# Designing a minibinder against a nuclear transport factor 2 family protein

The target is a nuclear transport factor 2 family protein from Flavobacteriales, or possibly one domain of it.

Target sequence: MANNTLELFYTHLKNLDAEALIELYHPDALFEDPAFGRLKGERIKNMWRMLLDPTNNSQLSISYSNVICDGITGTASWEANYIFTVTGRKICNKITSTFELKDGLIIKHDDKFELYKWAKQALGLTGYLVGWTKFFQQNLQGKTHYKLDKFEEKLNG

Starting binder sequence: NLKEIIRFLIIKIEKIAKRLEEMKEKKKNSDDDDDDDDDDEFLAKFEYVALLKALYIVLYLEKKAQ

A model of the two together, with the target as the first chain:
Amino acid sequence: MANNTLELFYTHLKNLDAEALIELYHPDALFEDPAFGRLKGERIKNMWRMLLDPTNNSQLSISYSNVICDGITGTASWEANYIFTVTGRKICNKITSTFELKDGLIIKHDDKFELYKWAKQALGLTGYLVGWTKFFQQNLQGKTHYKLDKFEEKLNG
Amino acid sequence: NLKEIIRFLIIKIEKIAKRLEEMKEKKKNSDDDDDDDDDDEFLAKFEYVALLKALYIVLYLEKKAQ
């Protein structure tokens, strides 16, 4: 399990299989990326359930490469291609992931991508003018957390 | 030409400001959040700021052209 955890992670991600993917996280896991900020534990799992839910994604396609793991830490490169449903614009987002593992499970997961490049794709001219700002970054994180909160309410109700 | 752009931007800014005001009133009067309304508010905020920045740039250019 330990040395192939990240291979399984990206296999499940590519197959859009949230329930298999989330089992690879340690219960105390920490996650961070530019859009969601920091998430812990169950919220990470619900983020993946939301993002990979076929009713919530639009033409989502995943590719990945350079998955490297020594059983304690790991890295990978991956790409998400989809339609940003808010604007209908096409996104090609390129992400570099770093991981820490504990007992064969992901306990720390850091995704990095260029938020300004994402903003320009997602919003066009508006993204060119505002996508580099803290105002944009903070509002995007507010939006992602709002959507996640609504998704979790739906799961509990 | 720059004056026509300025007028266009002012009209667009006024329309988006009115939309934002209306969205705030709708949110106050409803307990239910609609995902489409939240998306619209998200976009309107950025469009408003982007239009203000564009207006500021064009006003600067018009001043330099005088």

All structures and outcomes described here are computed predictions, not laboratory measurements.

Design 1. Problem: Binder F46, on helix 2, rests against the target's L123, V130, F135, F136 and N139. What does F46W do to the starting design? Solution: It ranks worse, and the edit is dropped. The binder can no longer be placed on the target with confidence, so there are no new contacts to read. A plausible explanation is that tryptophan's double ring is too bulky for this mostly hydrophobic site.

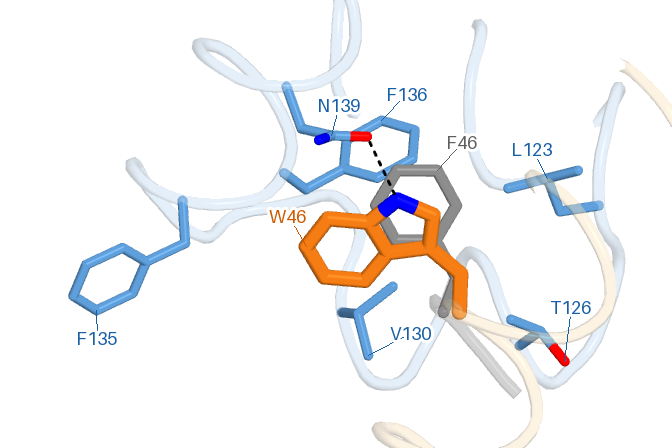
Close-up of F46W, with the old side chain in gray, the new one in orange and target residues L123, T126, V130, F135, F136 and N139 in blue. Dashes in these pictures mark polar contacts in a single prediction; only those that persist from model to model count as bonds in the text.

Design 2. Problem: How does F46M fare in that same site, among target L123, V130, F135, F136 and N139? Solution: The edit is predicted to boost binding and is carried forward. M46 keeps all of these neighbors. Binder F42 now reaches target N139, while binder K45 loses its hydrogen bond to that residue. Methionine is hydrophobic but slim and flexible, so it probably settles in more easily than either rigid aromatic side chain.

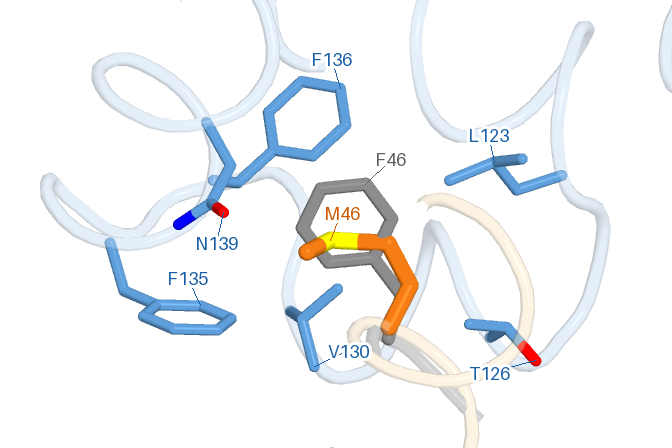
F46M shown with target L123, T126, V130, F135, F136 and N139.

Design 3. Problem: In the best design so far, binder F42 lies against target F136, N139, L140 and K143. What follows from adding a hydroxyl with F42Y? Solution: The design ranks worse, so F42 stays. Y42 holds on to N139 and K143 but loses F136 and L140. Binder M46 also slips away from target V130 and F136, although binder K53 picks up target L129. The polar tip may be poorly suited to these oily surroundings, shifting the helix.

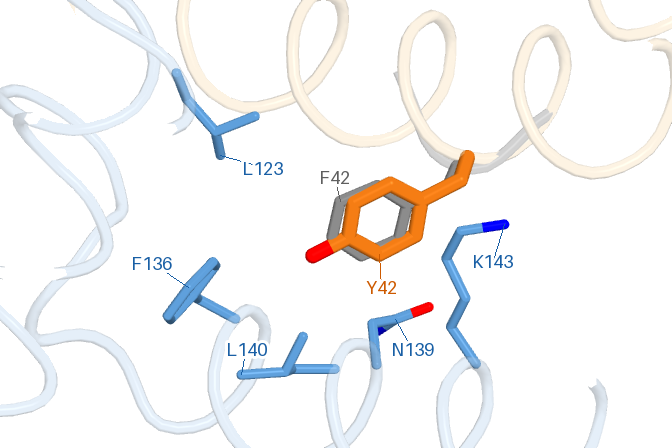
F42Y shown with target L123, F136, N139, L140 and K143.

Design 4. Problem: Binder D33, in the loop, only grazes target Y146 and K150, while binder A50, on helix 2, sits against target T126 and L129. What is the effect of D33I+A50N? Solution: The pair is predicted to diminish binding sharply, and both edits are discarded. No reliable bound arrangement emerges. The larger, polar asparagine may crowd a spot that suits alanine, but the loop also trades a charge for a hydrophobic group, and neither edit can be blamed alone.

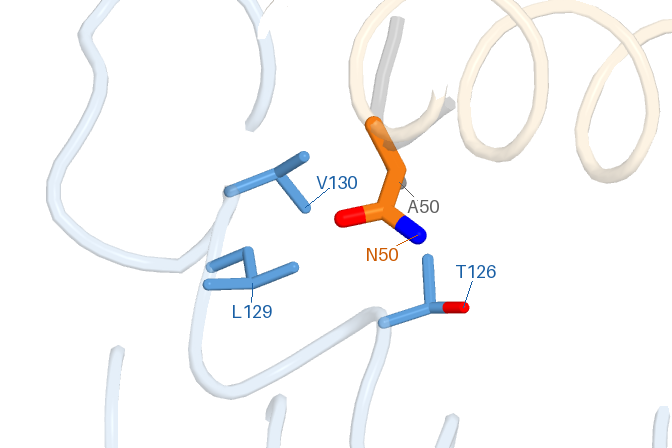
The A50N edit shown with target T126, L129 and V130.

Design 5. Problem: Binder F42 still contacts target F136, N139, L140 and K143. What happens with F42W? Solution: This design ranks better and becomes the best design so far. W42 keeps F136, L140 and K143, extends to target F84 and L123, and forms a hydrogen bond to the backbone of N139. Binder K45 gains target F135 and regains its hydrogen bond to N139, while binder M46 loses target V130. Tryptophan likely fills more of the hydrophobic site, and its ring NH, unlike the tyrosine hydroxyl, appears well placed to find a partner.

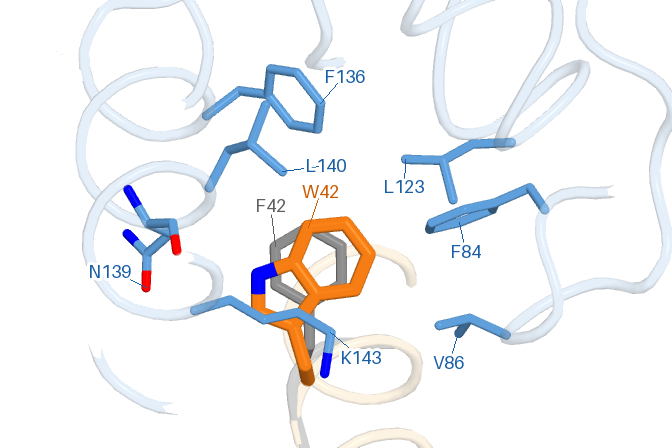
F42W shown with target F84, V86, L123, F136, N139, L140 and K143.

Design 6. Problem: Binder E25, on helix 1, has no lasting contact with the target. Does removing its charge with E25Q matter? Solution: The ranking is about the same, and the edit is not kept. Q25 also stays clear of the target, so the charge probably has little bearing on the interface.

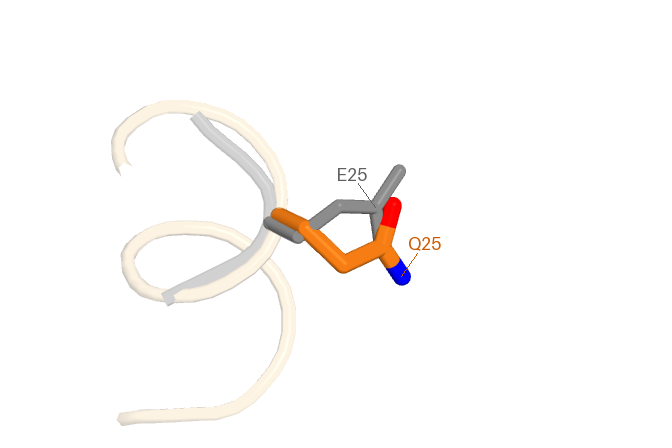
Close-up of E25Q, with no target residue near enough to be drawn.

Design 7. Problem: Binder D38, on helix 2, forms a salt bridge with target K143 and leans on target Y146. What comes of lengthening it with D38E? Solution: A boost in binding is predicted, and E38 joins the best design so far. Its partners are unchanged, so the contacts alone do not explain the gain. Glutamate's extra methylene may let the charge meet the lysine more comfortably, and glutamate generally favors a helix more than aspartate does.

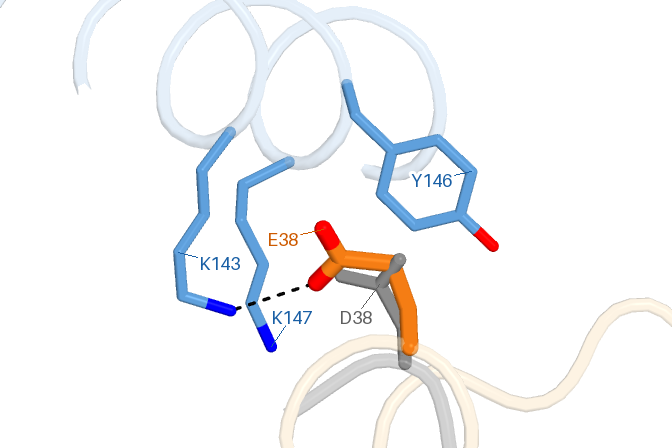
D38E shown with target K143, Y146 and K147.

Design 8. Problem: Binder V49, on helix 2, touches target V130 and F135. How does trimming it with V49A turn out? Solution: The design ranks much as before, and V49 is retained. A49 still meets F135 but no longer reaches V130, and binder K45 loses its contact with F135. That these losses cost so little suggests that position 49 has a supporting role.

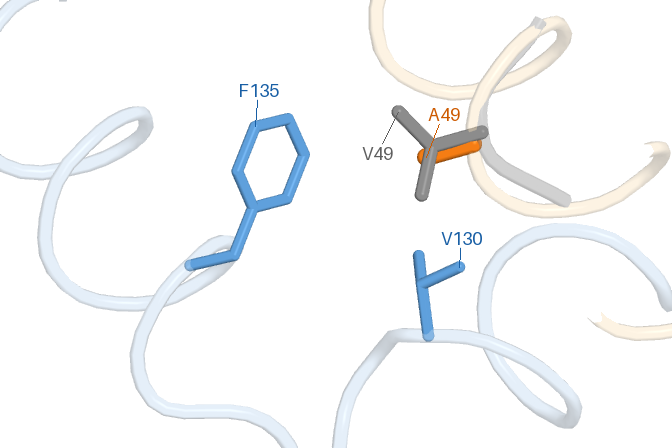
V49A shown with target V130 and F135.

Design 9. Problem: Binder E14, on helix 1, makes no steady contact with the target. What does reversing its charge with E14K do? Solution: Predicted binding is essentially unchanged, so the edit is left behind. K14 finds no target partner either, and the position is probably too remote for the sign of its charge to count.

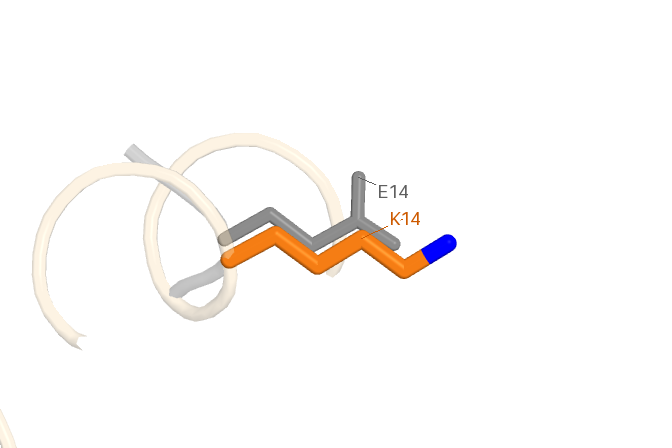
Close-up of E14K, with no target residue within drawing range.

Design 10. Problem: Binder E47, on helix 2, just brushes target T126. How does the neutral counterpart, E47Q, compare? Solution: It ranks level with the best design so far, which keeps E47. Q47 brushes T126 in the same way. The two side chains are similar in size, and so faint a contact with an uncharged threonine seems not to need a charge.

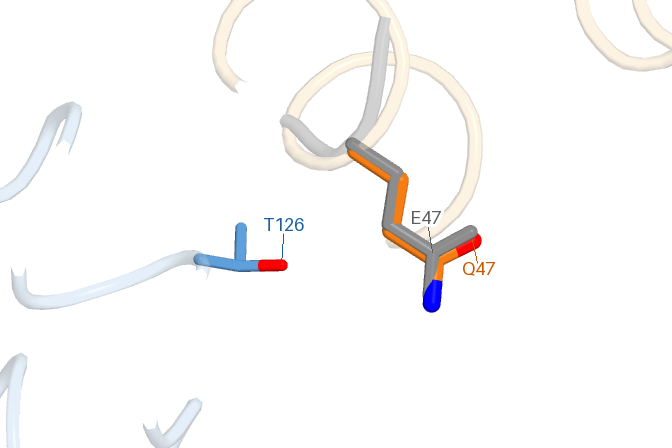
E47Q shown with target T126.

Design 11. Problem: Binder D34, in the loop, is only in glancing contact with target Y146. What is the result of D34Q? Solution: The ranking hardly moves, and D34 stays. Q34 is longer and neutral, yet its contact with Y146 is just as slight. This loop position apparently contributes little with either side chain.

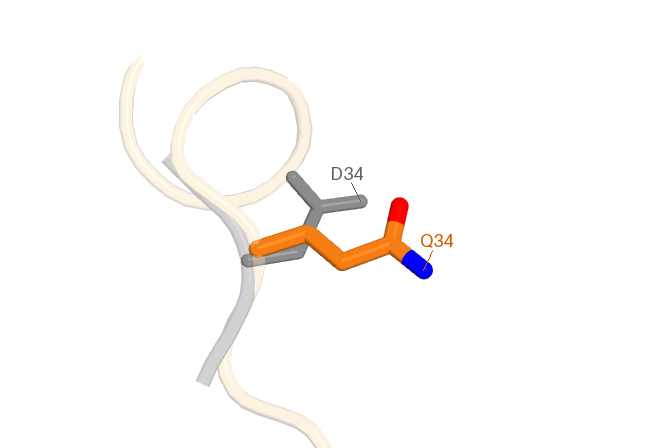
Close-up of D34Q, with no target residue close enough to appear.

Design 12. Problem: In the best design so far, binder D33 now has a hydrogen bond to target Y146 and lies against target K150 in a salt bridge. Binder K53, on helix 2, rests on target V130. What does D33Q+K53I do? Solution: Together the edits are predicted to boost binding, and both are carried forward. Q33 gives up the hydrogen bond and salt bridge and merely skims Y146, while I53 settles against target L129. Isoleucine plausibly suits this hydrophobic stretch better than a charged lysine, but the gain cannot be assigned to either edit separately.

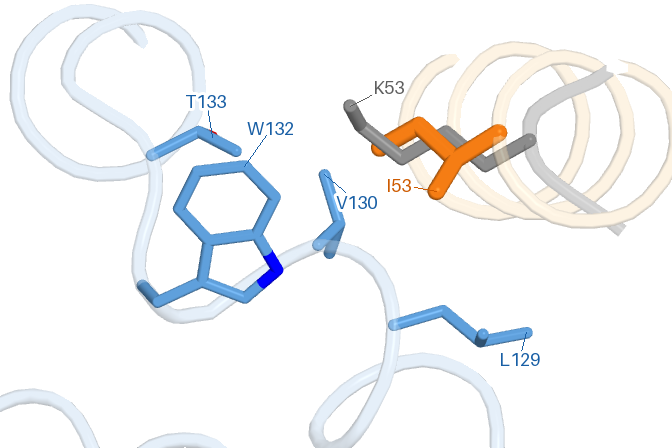
The K53I edit shown with target L129, V130, W132 and T133.

Design 13. Problem: Binder E47 lightly touches target T126, and binder I53 sits on target L129. How does E47P+I53L fare? Solution: It ranks far worse, and neither edit is kept. The prediction gives no trustworthy position for the binder. Proline lacks the backbone NH that a helix needs and could distort helix 2 right beside binder M46. That makes it the likelier cause, given that glutamine was tolerated at 47, although the change to leucine is not tested alone.

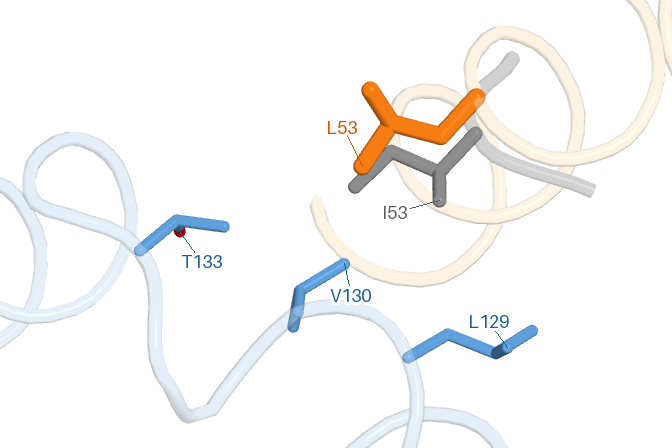
The I53L edit shown with target L129, V130 and T133.

Design 14. Problem: Binder F8, on helix 1, does not steadily touch the target. What happens when F8E swaps its ring for an acid? Solution: No real change in binding is predicted, and the edit is set aside. E8 remains out of contact. Elsewhere binder I53 gains target V130, which seems too small an adjustment to affect the ranking.

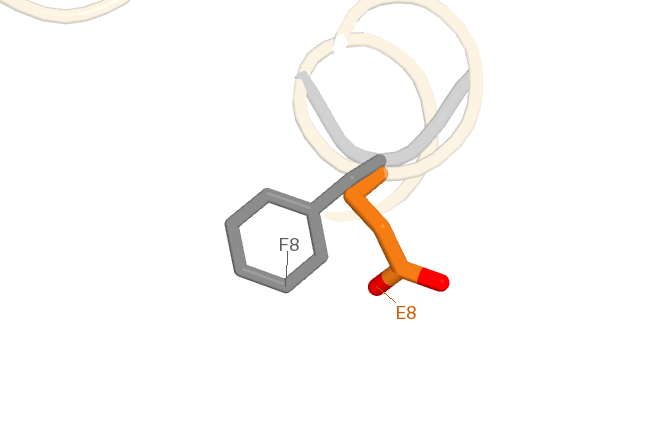
Close-up of F8E, where no target residue is near enough to show.

Design 15. Problem: Binder I16 is another helix 1 residue without a regular target partner. What does removing its side chain with I16G do? Solution: The design ranks about the same, so I16 remains. G16 makes no steady contact, and binder I53 again picks up target V130. Glycine tends to weaken helices, but any such cost does not show here, perhaps because the interface lies on the other helix.

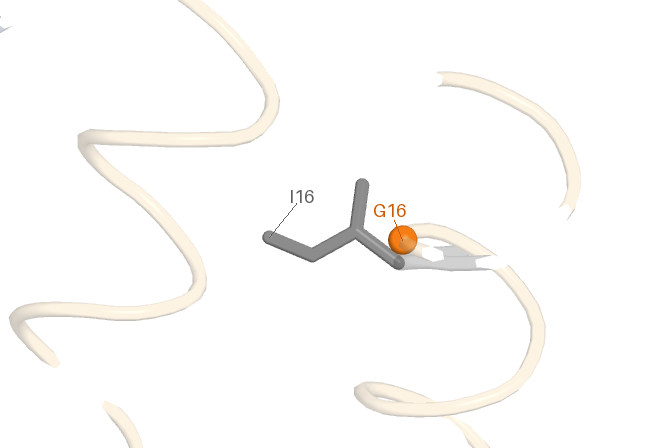
Close-up of I16G, with no target residue in range.

Design 16. Problem: Binder E47 still skims target T126. How does E47Q fare now that Q33 and I53 are in the binder? Solution: Once more the ranking holds steady, and the edit is not adopted. Q47 keeps the same faint contact, reinforcing the inference that the charge here is dispensable.

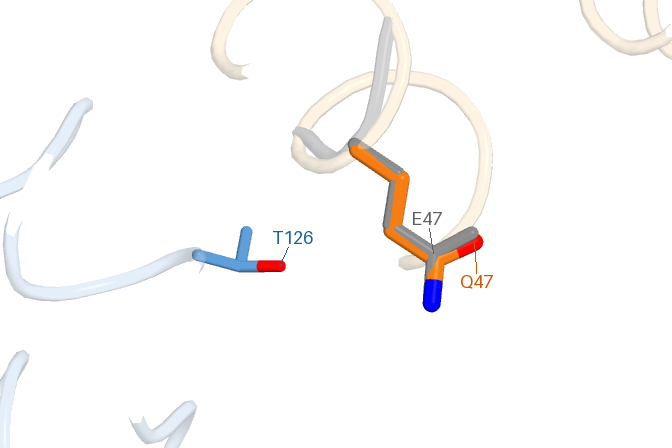
E47Q shown beside target T126.

Design 17. Problem: Binder K12, on helix 1, and binder D37, on helix 2, both lack stable target contacts. What is the effect of K12L+D37E? Solution: Predicted binding stays about where it was, and both edits are dropped. Neither new residue engages the target. The same lengthening of an acid helped at binder position 38, perhaps because that side chain has a lysine to pair with.

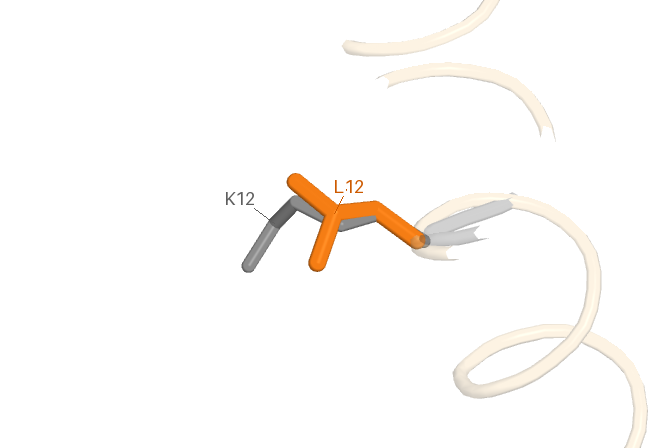
Close-up of K12L, with no target residue close enough to be drawn.

Design 18. Problem: Binder Q66, at the C terminus, has no persistent contact with the target. Does shortening it with Q66N make a difference? Solution: It ranks on a par with the best design so far and is not carried forward. N66 likewise stays off the target, as one might expect of a small change at a loose chain end.

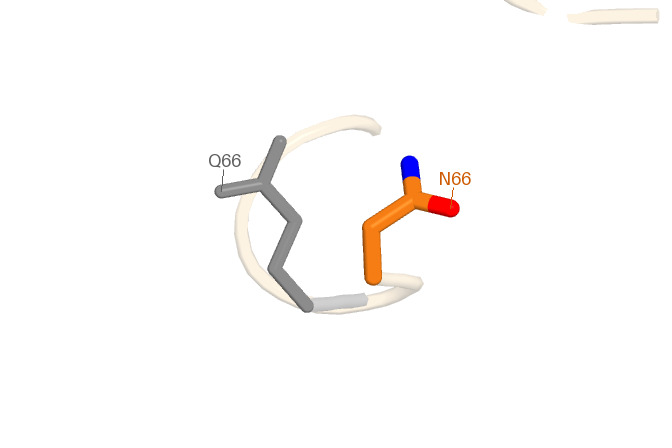
Close-up of Q66N, with no target residue nearby to draw.

The best design overall is design 12, which carries D33Q+D38E+F42W+F46M+K53I. It ranks far better than the starting design, and its interface is predicted with confidence.

Final binder sequence: NLKEIIRFLIIKIEKIAKRLEEMKEKKKNSDDQDDDDEDDEWLAKMEYVALLIALYIVLYLEKKAQ

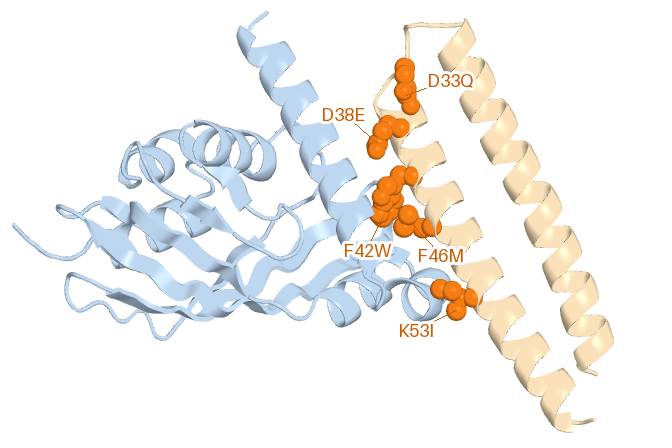
The whole final complex, with the target in pale blue, the binder in pale orange and the side chains that differ from the start as orange spheres.

For this target, the predictions favor a binder helix with a hydrophobic face and acids at one end. At binder position 42 they prefer tryptophan, which spans target F84, L123, F136, L140 and K143 and hydrogen bonds to the backbone of N139. At 46 they prefer flexible methionine, against target L123, F135, F136 and N139. Among the acids, binder E38 pairs with target K143 and rests on Y146, outranking aspartate. Binder D39, never edited, forms salt bridges with target K143 and K147.

Around this core, binder L43 covers target V86 and T87, binder K45 lies on target F135, and binder A50 fits against target T126 and L129. A small hydrophobic residue suffices at binder 49, with valine and alanine ranking alike. Isoleucine at binder 53, on target L129, is favored in combination with glutamine at 33. The edits tried on helix 1 and at the C terminus make little predicted difference.

The predictions argue against tyrosine at binder 42 and tryptophan at 46. They strongly disfavor D33I+A50N and E47P+I53L, so the cautious course is to keep position 50 small and to leave proline out of the contacting helix.